Sequence variants of a minibinder against a YgiT-type zinc finger protein

The target was a YgiT-type zinc finger domain-containing protein.

Target sequence: MITSCYFCKGKVVDQVTSVDFWWGDDLKIIENVPSGICQQCGEKYFSPDVYKEMERLAKGRGPAVSHLSVDVLRYSPV

Starting binder sequence: SQNFFFHMFQEKQRKAPPLILGEVLLDVEILKKSGKKAKVQVDVEGNDPKKPGELAAKLLKKNGKVIEVEVDDDDTPADIAEKAVEALLAQ

Here is the predicted structure of the unmutated complex.
Amino acid sequence: MITSCYFCKGKVVDQVTSVDFWWGDDLKIIENVPSGICQQCGEKYFSPDVYKEMERLAKGRGPAVSHLSVDVLRYSPV
Amino acid sequence: SQNFFFHMFQEKQRKAPPLILGEVLLDVEILKKSGKKAKVQVDVEGNDPKKPGELAAKLLKKNGKVIEVEVDDDDTPADIAEKAVEALLAQ
């Protein structure tokens, strides 16, 4: 796992996090994801195996643990 | 093999996620997928290091190259990105 942040050089530590993950037009929330989190800037990093498992979960039609309703809002200039 | 890391950058998907290899950030764009083959462009993003490591220097020399890789039907954008970068490094 990466230990130094690419962007700010801060320390990256291993954490289990929830990830907002887009798959096409679908937004999935994937819980319990092994992640690297930069303690200085908050950027998230994933190993290839973890990222590919997120893709597999997002692509699949397995049972969801819960459902979330999300408002879609439109910026209306003027 | 290679020590890749994916950076969290998510919009509605139409390309592979940004990929970090050592001191370089790679943007991988899948240009065309036809049958068992994909045409992929690999760009080096971010700052050029003054004294790049061996892998970074190799990727900088191949910046913007379009290559063709063999793909499986179930390959995700991340799978294709890894295949493309590994193929470039093997040249």

Every structure and binding effect described here was predicted by computation, not measured.

Introducing M8L into the starting binder left its predicted affinity about the same. The start had no reliably modelled position on the target, so the contacts of its loop residue M8 were unknown. In the variant, L8 rested against target V19, K44 and F46, and its backbone hydrogen-bonded to that of K44. Leucine suits such a largely nonpolar patch, but these contacts brought no clear advantage, and the start remained the incumbent.

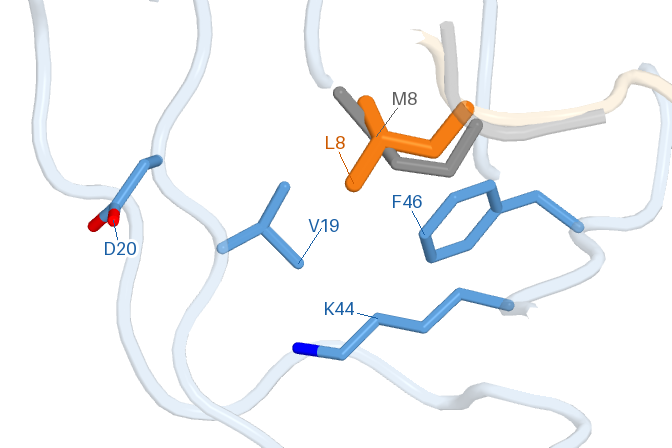
M8L near target V19, D20, K44 and F46, with the old side chain in gray, the new one in orange and target residues in blue. Dashes in these pictures mark polar contacts in a single prediction; the text goes by what most predictions agree on, which may be fewer bonds.

K12S left the computed stability of the complex essentially unchanged. It exchanged a long, positively charged loop residue for a small polar one. Neither binder could be placed on the target with confidence, so the comparison said little about what lysine might do in a well-formed interface.

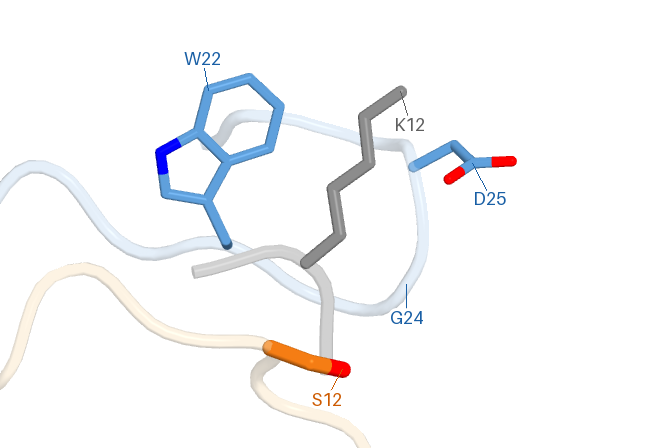
K12S with target W22, G24 and D25.

A variant combining F4I, E11I and D74Y was predicted to bind more weakly than the incumbent. These loop mutations swapped an aromatic ring for a branched side chain and replaced acidic residues with more hydrophobic ones. With no dependable binding geometry before or after, contacts could not explain the decline, and the variant was dropped.

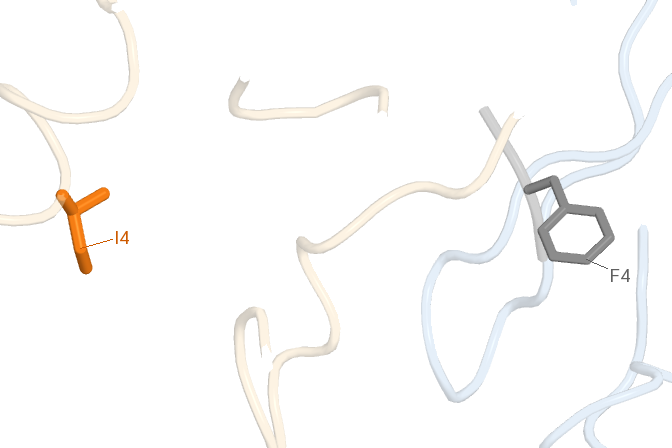
F4I, with the old binder laid onto the new pose and no target residue close enough to draw.

The G46V variant, built from the incumbent, was the stronger binder in the prediction. The binder now took up a well-defined position, in which V46, in its fourth strand, only grazed target Y6. So light a contact seemed unlikely to explain the gain. Glycine is flexible, whereas valine favors an extended backbone, so the mutation may have steadied the strand and the adjoining loop. This variant became the incumbent.

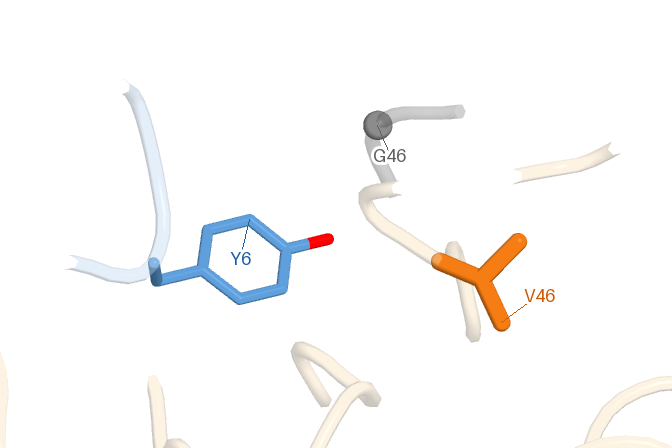
G46V beside target Y6, with the old binder laid onto the new pose.

For F5I, E23R and D48M together, predicted affinity fell far below the incumbent's. Binder F5, in the first strand, had lain against target M1 and I2, while loop residues E23 and D48 had brushed target Y6 and K9, respectively. The variant no longer had a credible docked arrangement. Losing the aromatic surface or shifting the charge could have been responsible, but the effects could not be separated.

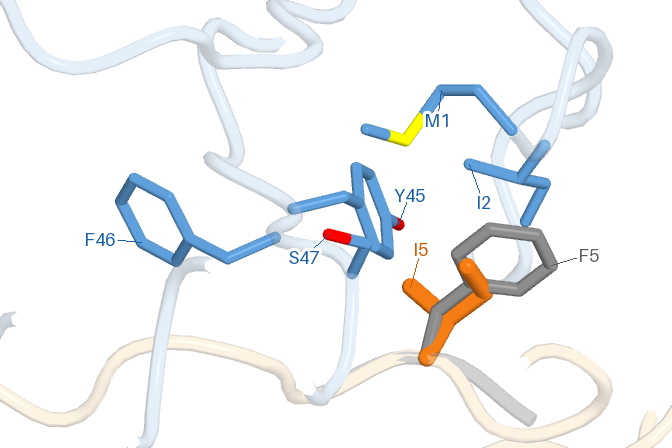
F5I with target M1, I2, Y45, F46 and S47.

Introducing H7M, N47R and P77H lowered predicted affinity sharply. In the incumbent, H7 in the first strand had hydrogen-bonded to target E43 and leaned on target F7 and Y45. Binder loop residue N47 had held target Y6 through packing and hydrogen bonds, and P77, in the binder's second helix, had rested on target W23. The variant could not be placed reliably. Methionine cannot reproduce histidine's side-chain hydrogen bond, but with several parts of the interface altered at once, no single mutation could be blamed.

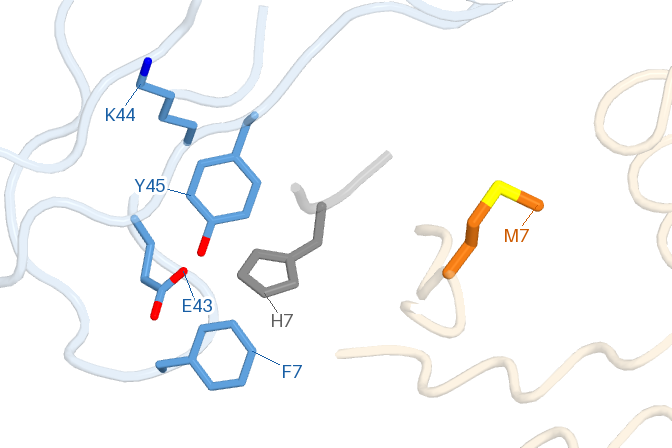
H7M with target F7, E43, K44 and Y45, the variant laid onto the earlier design's pose.

P17I stabilized the modelled complex. P17, in the binder's second strand, had touched target Y51, whereas I17 made no consistent target contact, and binder T76 also lost its contact with target W23. The contacts therefore did not explain the gain. Proline lacks the backbone NH used in strand pairing, while isoleucine fits strands well, so a better-formed sheet was a plausible cause. P17I was carried forward with G46V.

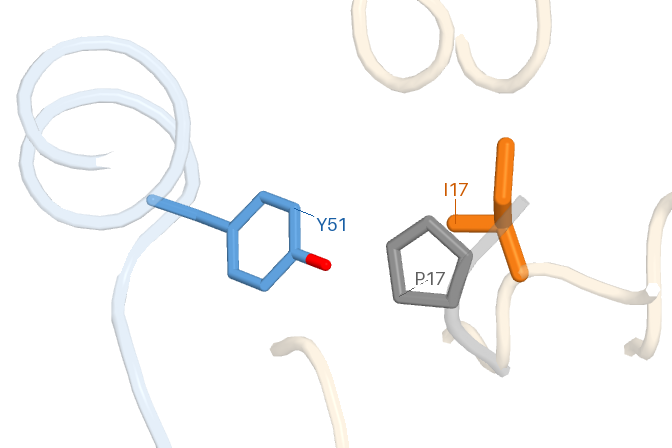
P17I with target Y51.

The binder carrying L25P was predicted to bind far more weakly than the incumbent. At this position in the third strand, both leucine and proline lay against target Y6. Elsewhere, binder K12 lost its packing with target W22 and its salt bridge to target D25, and binder N47 lost a hydrogen bond to the backbone of target F7. A new contact between binder A78 and target K52 did not compensate. Proline probably distorted the strand, with effects that spread across the interface.

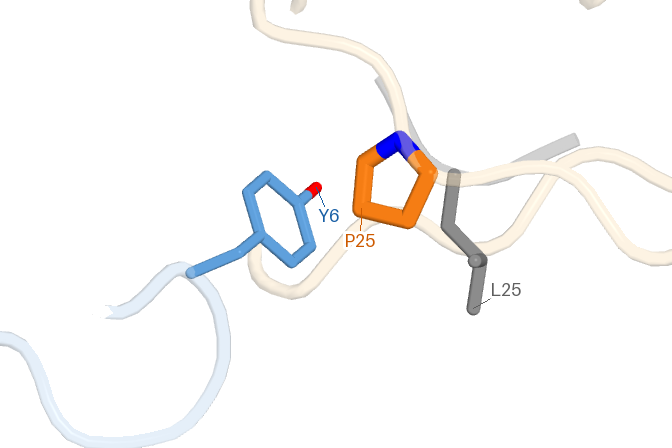
L25P with target Y6.

Built from the same incumbent, the H7Y variant was neither clearly stronger nor weaker in predicted binding. H7 had only skimmed target K44 and Y45 in this background. Y7 lay against target F46, P48 and Y51 and paired its backbone with that of F46, while binder A78 gained contact with target K52. However, binder I20 came away from target Y45, and binder N47 lost its bond to the target F7 backbone. Gains and losses may have cancelled, and H7 was kept.

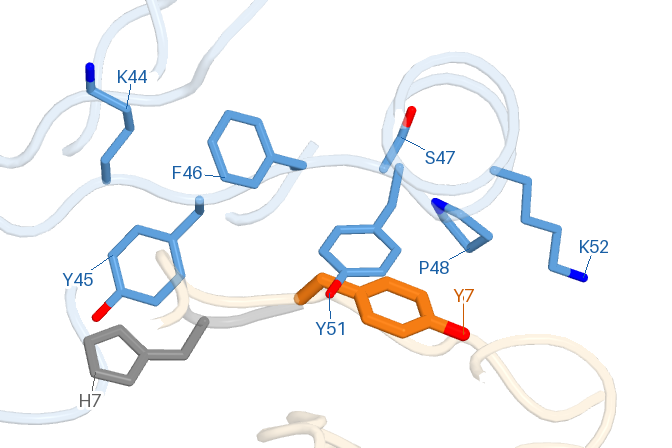
H7Y with target K44, Y45, F46, S47, P48, Y51 and K52.

With A78E, predicted affinity declined steeply from the incumbent's. A78, in the binder's second helix, had sat against target Y51, its backbone hydrogen-bonded to target E55. The variant had no trustworthy bound position. Glutamate was probably too large for this close approach to the target helix, and it would also have put a negative charge near that of E55.

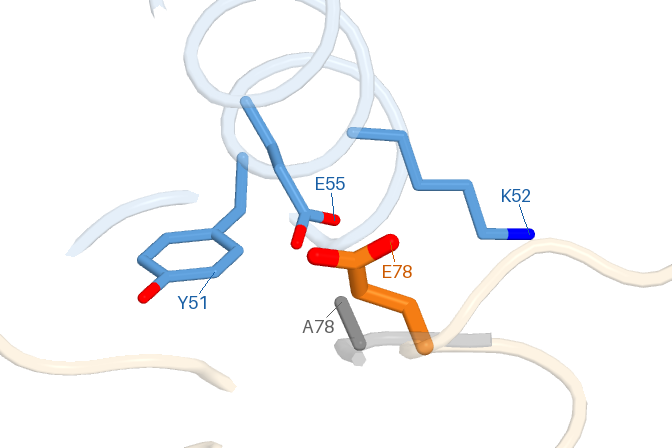
A78E with target Y51, K52 and E55.

Introducing Q10L kept predicted affinity at about the incumbent's level. Binder loop residue Q10 had made only glancing contact with target D20 and W22, and L10 found no lasting partner. Binder N47 also lost its hydrogen bonds to the backbones of target Y6 and F7, at no evident cost. A hydrophobic side chain generally helps only when it has a surface to cover, and this one was not adopted.

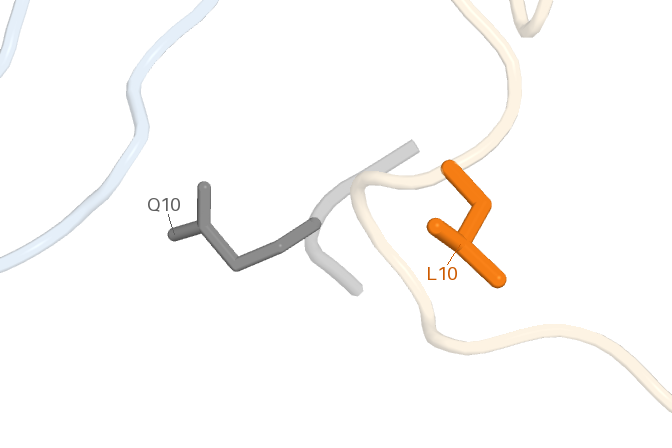
Q10L, with the old binder laid onto the new pose and no target residue near enough to draw.

F5M left the modelled complex about as stable as before. In this incumbent, F5 lightly touched target F46 and S47. The more flexible M5 settled among target M1, I2, Y45, F46 and S47, and binder H7 gained packing with Y45, but binder N47 again lost its bonds to the target Y6 and F7 backbones. More extensive local packing did not amount to a better design, and F5 stayed.

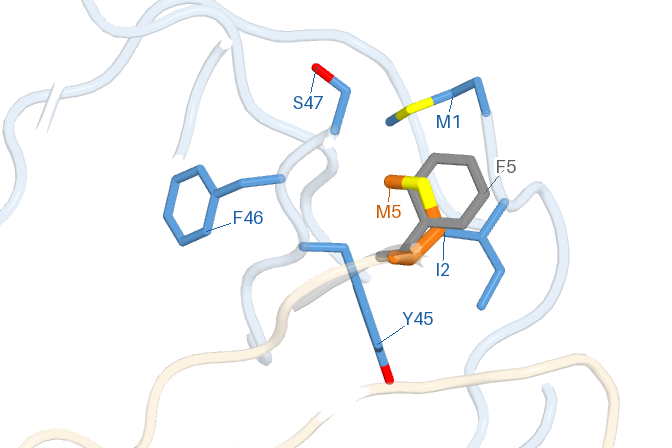
F5M with target M1, I2, Y45, F46 and S47.

The L25W binder was computed to bind more weakly than the incumbent. Tryptophan kept leucine's contact with target Y6 and also reached target F7. Yet the backbone of binder E45 lost a hydrogen bond to target Y6, and binder N47 lost its bond to the target F7 backbone. The bulky ring may have pushed this target loop away from its other partners.

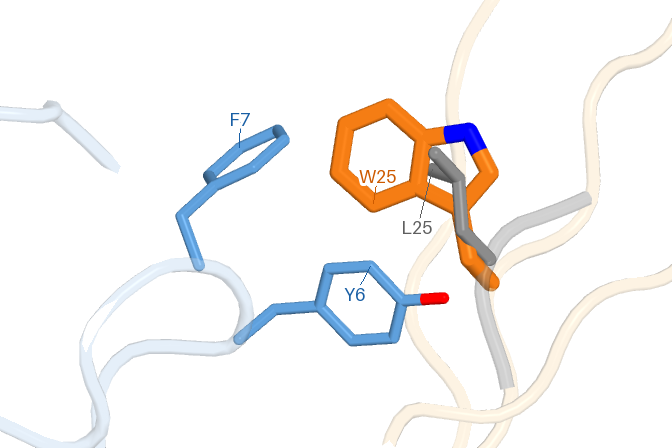
L25W with target Y6 and F7.

The L25A variant, made from the incumbent, was the weaker binder by prediction. A25 still touched target Y6, the backbones of binder A25 and E23 gained hydrogen bonds to that residue, and binder A78 met target K52. Against this, binder K12 let go of target W22 and D25, and binder I20 of target Y45. Since proline, tryptophan and alanine all fared worse, leucine seemed to offer both a suitable size and a backbone compatible with the strand.

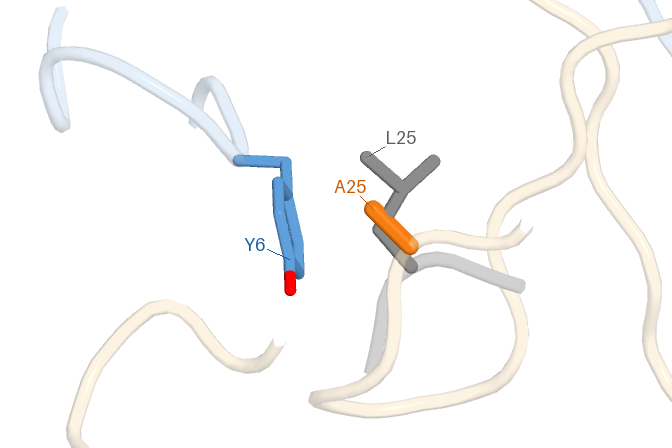
L25A with target Y6.

For F6Y, Q13G and D48A together, predicted affinity improved greatly over the incumbent's. Binder F6, in the first strand, had only brushed target F46 and S47. The tyrosine replacing it lay against target P48 and Y51 and formed a backbone hydrogen bond with the backbone of target F46. In the binder's loops, Q13 had lacked a steady partner, but G13 bonded backbone to backbone with target G24, perhaps because glycine can adopt turns that other residues resist. Neither D48 nor A48 made steady target contact.

Nearby binder residues also engaged: H7 with target Y45, Q10 with target F21, and the M8 backbone with target E43. The hydrogen bonds from binder E45 to target Y6 and from binder N47 to target F7 were lost. The first strand and its following loop appeared better seated, although no mutation could be credited alone. All three passed into the new incumbent.

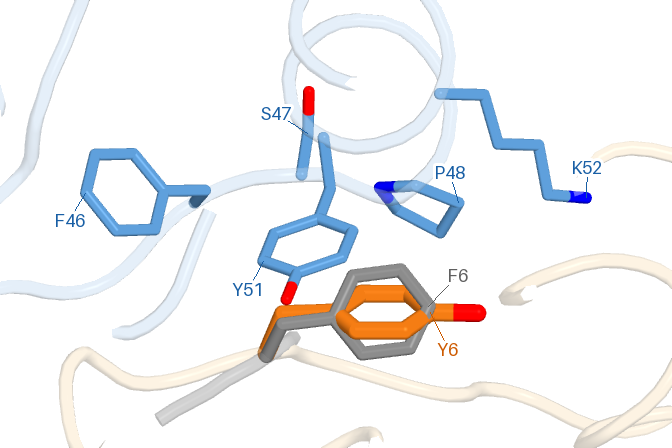
F6Y with target F46, S47, P48, Y51 and K52.

Introducing I30L left predicted affinity roughly where it was. I30, in the binder's third strand, had packed against target W23, which L30 only grazed. Binder Y6 gained packing with target F46, while the binder M8 backbone lost its bond to target E43. The change between similarly sized hydrophobic residues seemed tolerated but offered no advantage, so I30 was retained.

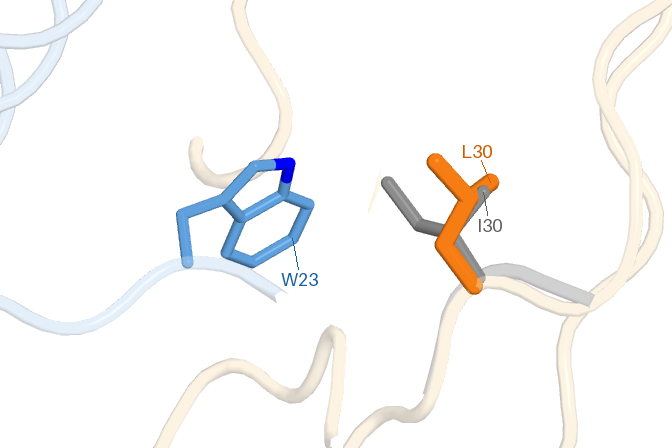
I30L with target W23.

K12L strongly destabilized the predicted complex. Binder K12 had lain along target W22 and formed a salt bridge with target D25, a pairing that suits lysine's hydrocarbon stem and charged tip. L12 held neither contact. Binder Q10 also parted from target F21, and binder K15 and I30 from target W23, suggesting that lysine anchored the whole loop. K12S had probably been harmless because the starting design had no settled interface to lose.

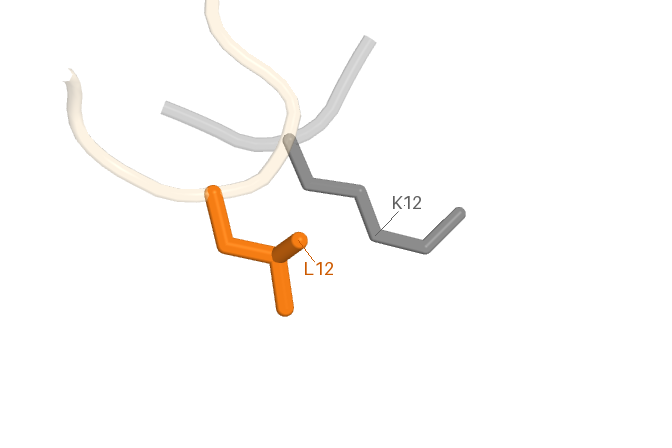
K12L, with the old binder laid onto the new pose and no target residue within drawing range.

The N47K binder was expected to bind about as strongly as the incumbent. Binder N47 had both packed against target Y6 and hydrogen-bonded with it. K47 gave up those bonds but lay against target Y6 and F7, so contact between its long side chain and the aromatic rings may have made up the difference. The incumbent was kept.

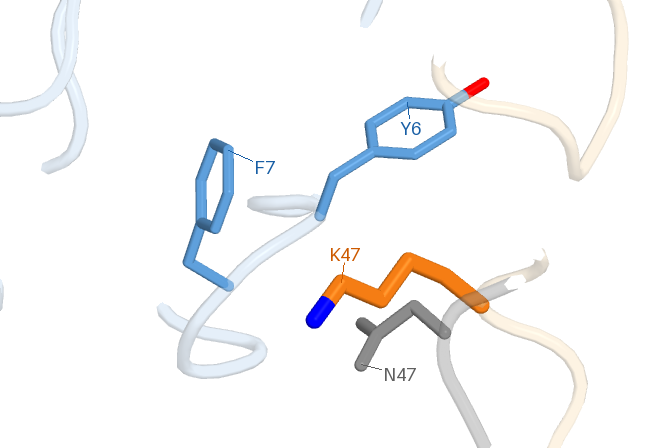
N47K with target Y6 and F7.

The best design overall carried F6Y, Q13G, P17I, G46V and D48A. It was predicted to bind far better than the start, with a confidently modelled interface.

Final binder sequence: SQNFFYHMFQEKGRKAIPLILGEVLLDVEILKKSGKKAKVQVDVEVNAPKKPGELAAKLLKKNGKVIEVEVDDDDTPADIAEKAVEALLAQ

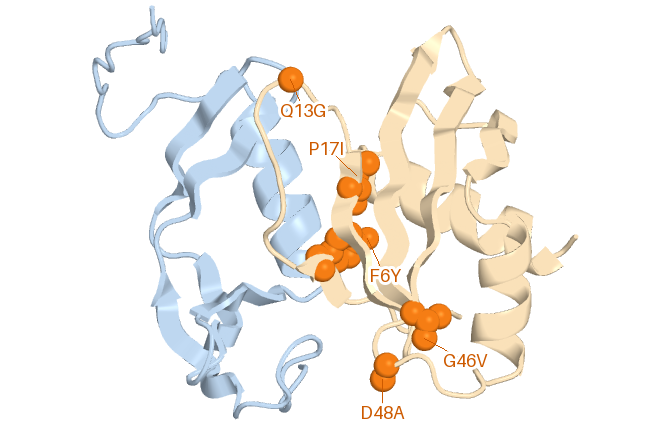
The whole final complex, with the target in pale blue, the binder in pale orange and side chains that differ from the start as orange spheres.

Against this target, the predictions favored a binder whose first strand and following loop paired with exposed target backbone: binder Y6 with target F46, binder M8 with target K44, and binder G13 and R14 with target G24. Tyrosine at binder position 6 and glycine at 13 were favored as part of a set with alanine at 48. The clearest side-chain preferences were lysine at binder position 12 for target W22 and D25, a medium-sized leucine at 25 for target Y6 and F7, and a small, uncharged alanine at 78 beside target Y51 and E55. In the final model, binder I17, I30 and P77 also covered target W23, and binder D79 and E82 formed salt bridges with target K52, although those acidic residues were never varied.

The predictions also favored the strand-forming residues isoleucine and valine at binder positions 17 and 46, even when they made little direct contact. Binder positions 5, 7, 10, 30 and 47 each accepted a lone substitution without benefit. The changes to avoid were proline or a much larger or smaller side chain at 25, glutamate at 78, and loss of the positively charged lysine at 12 once the interface had formed.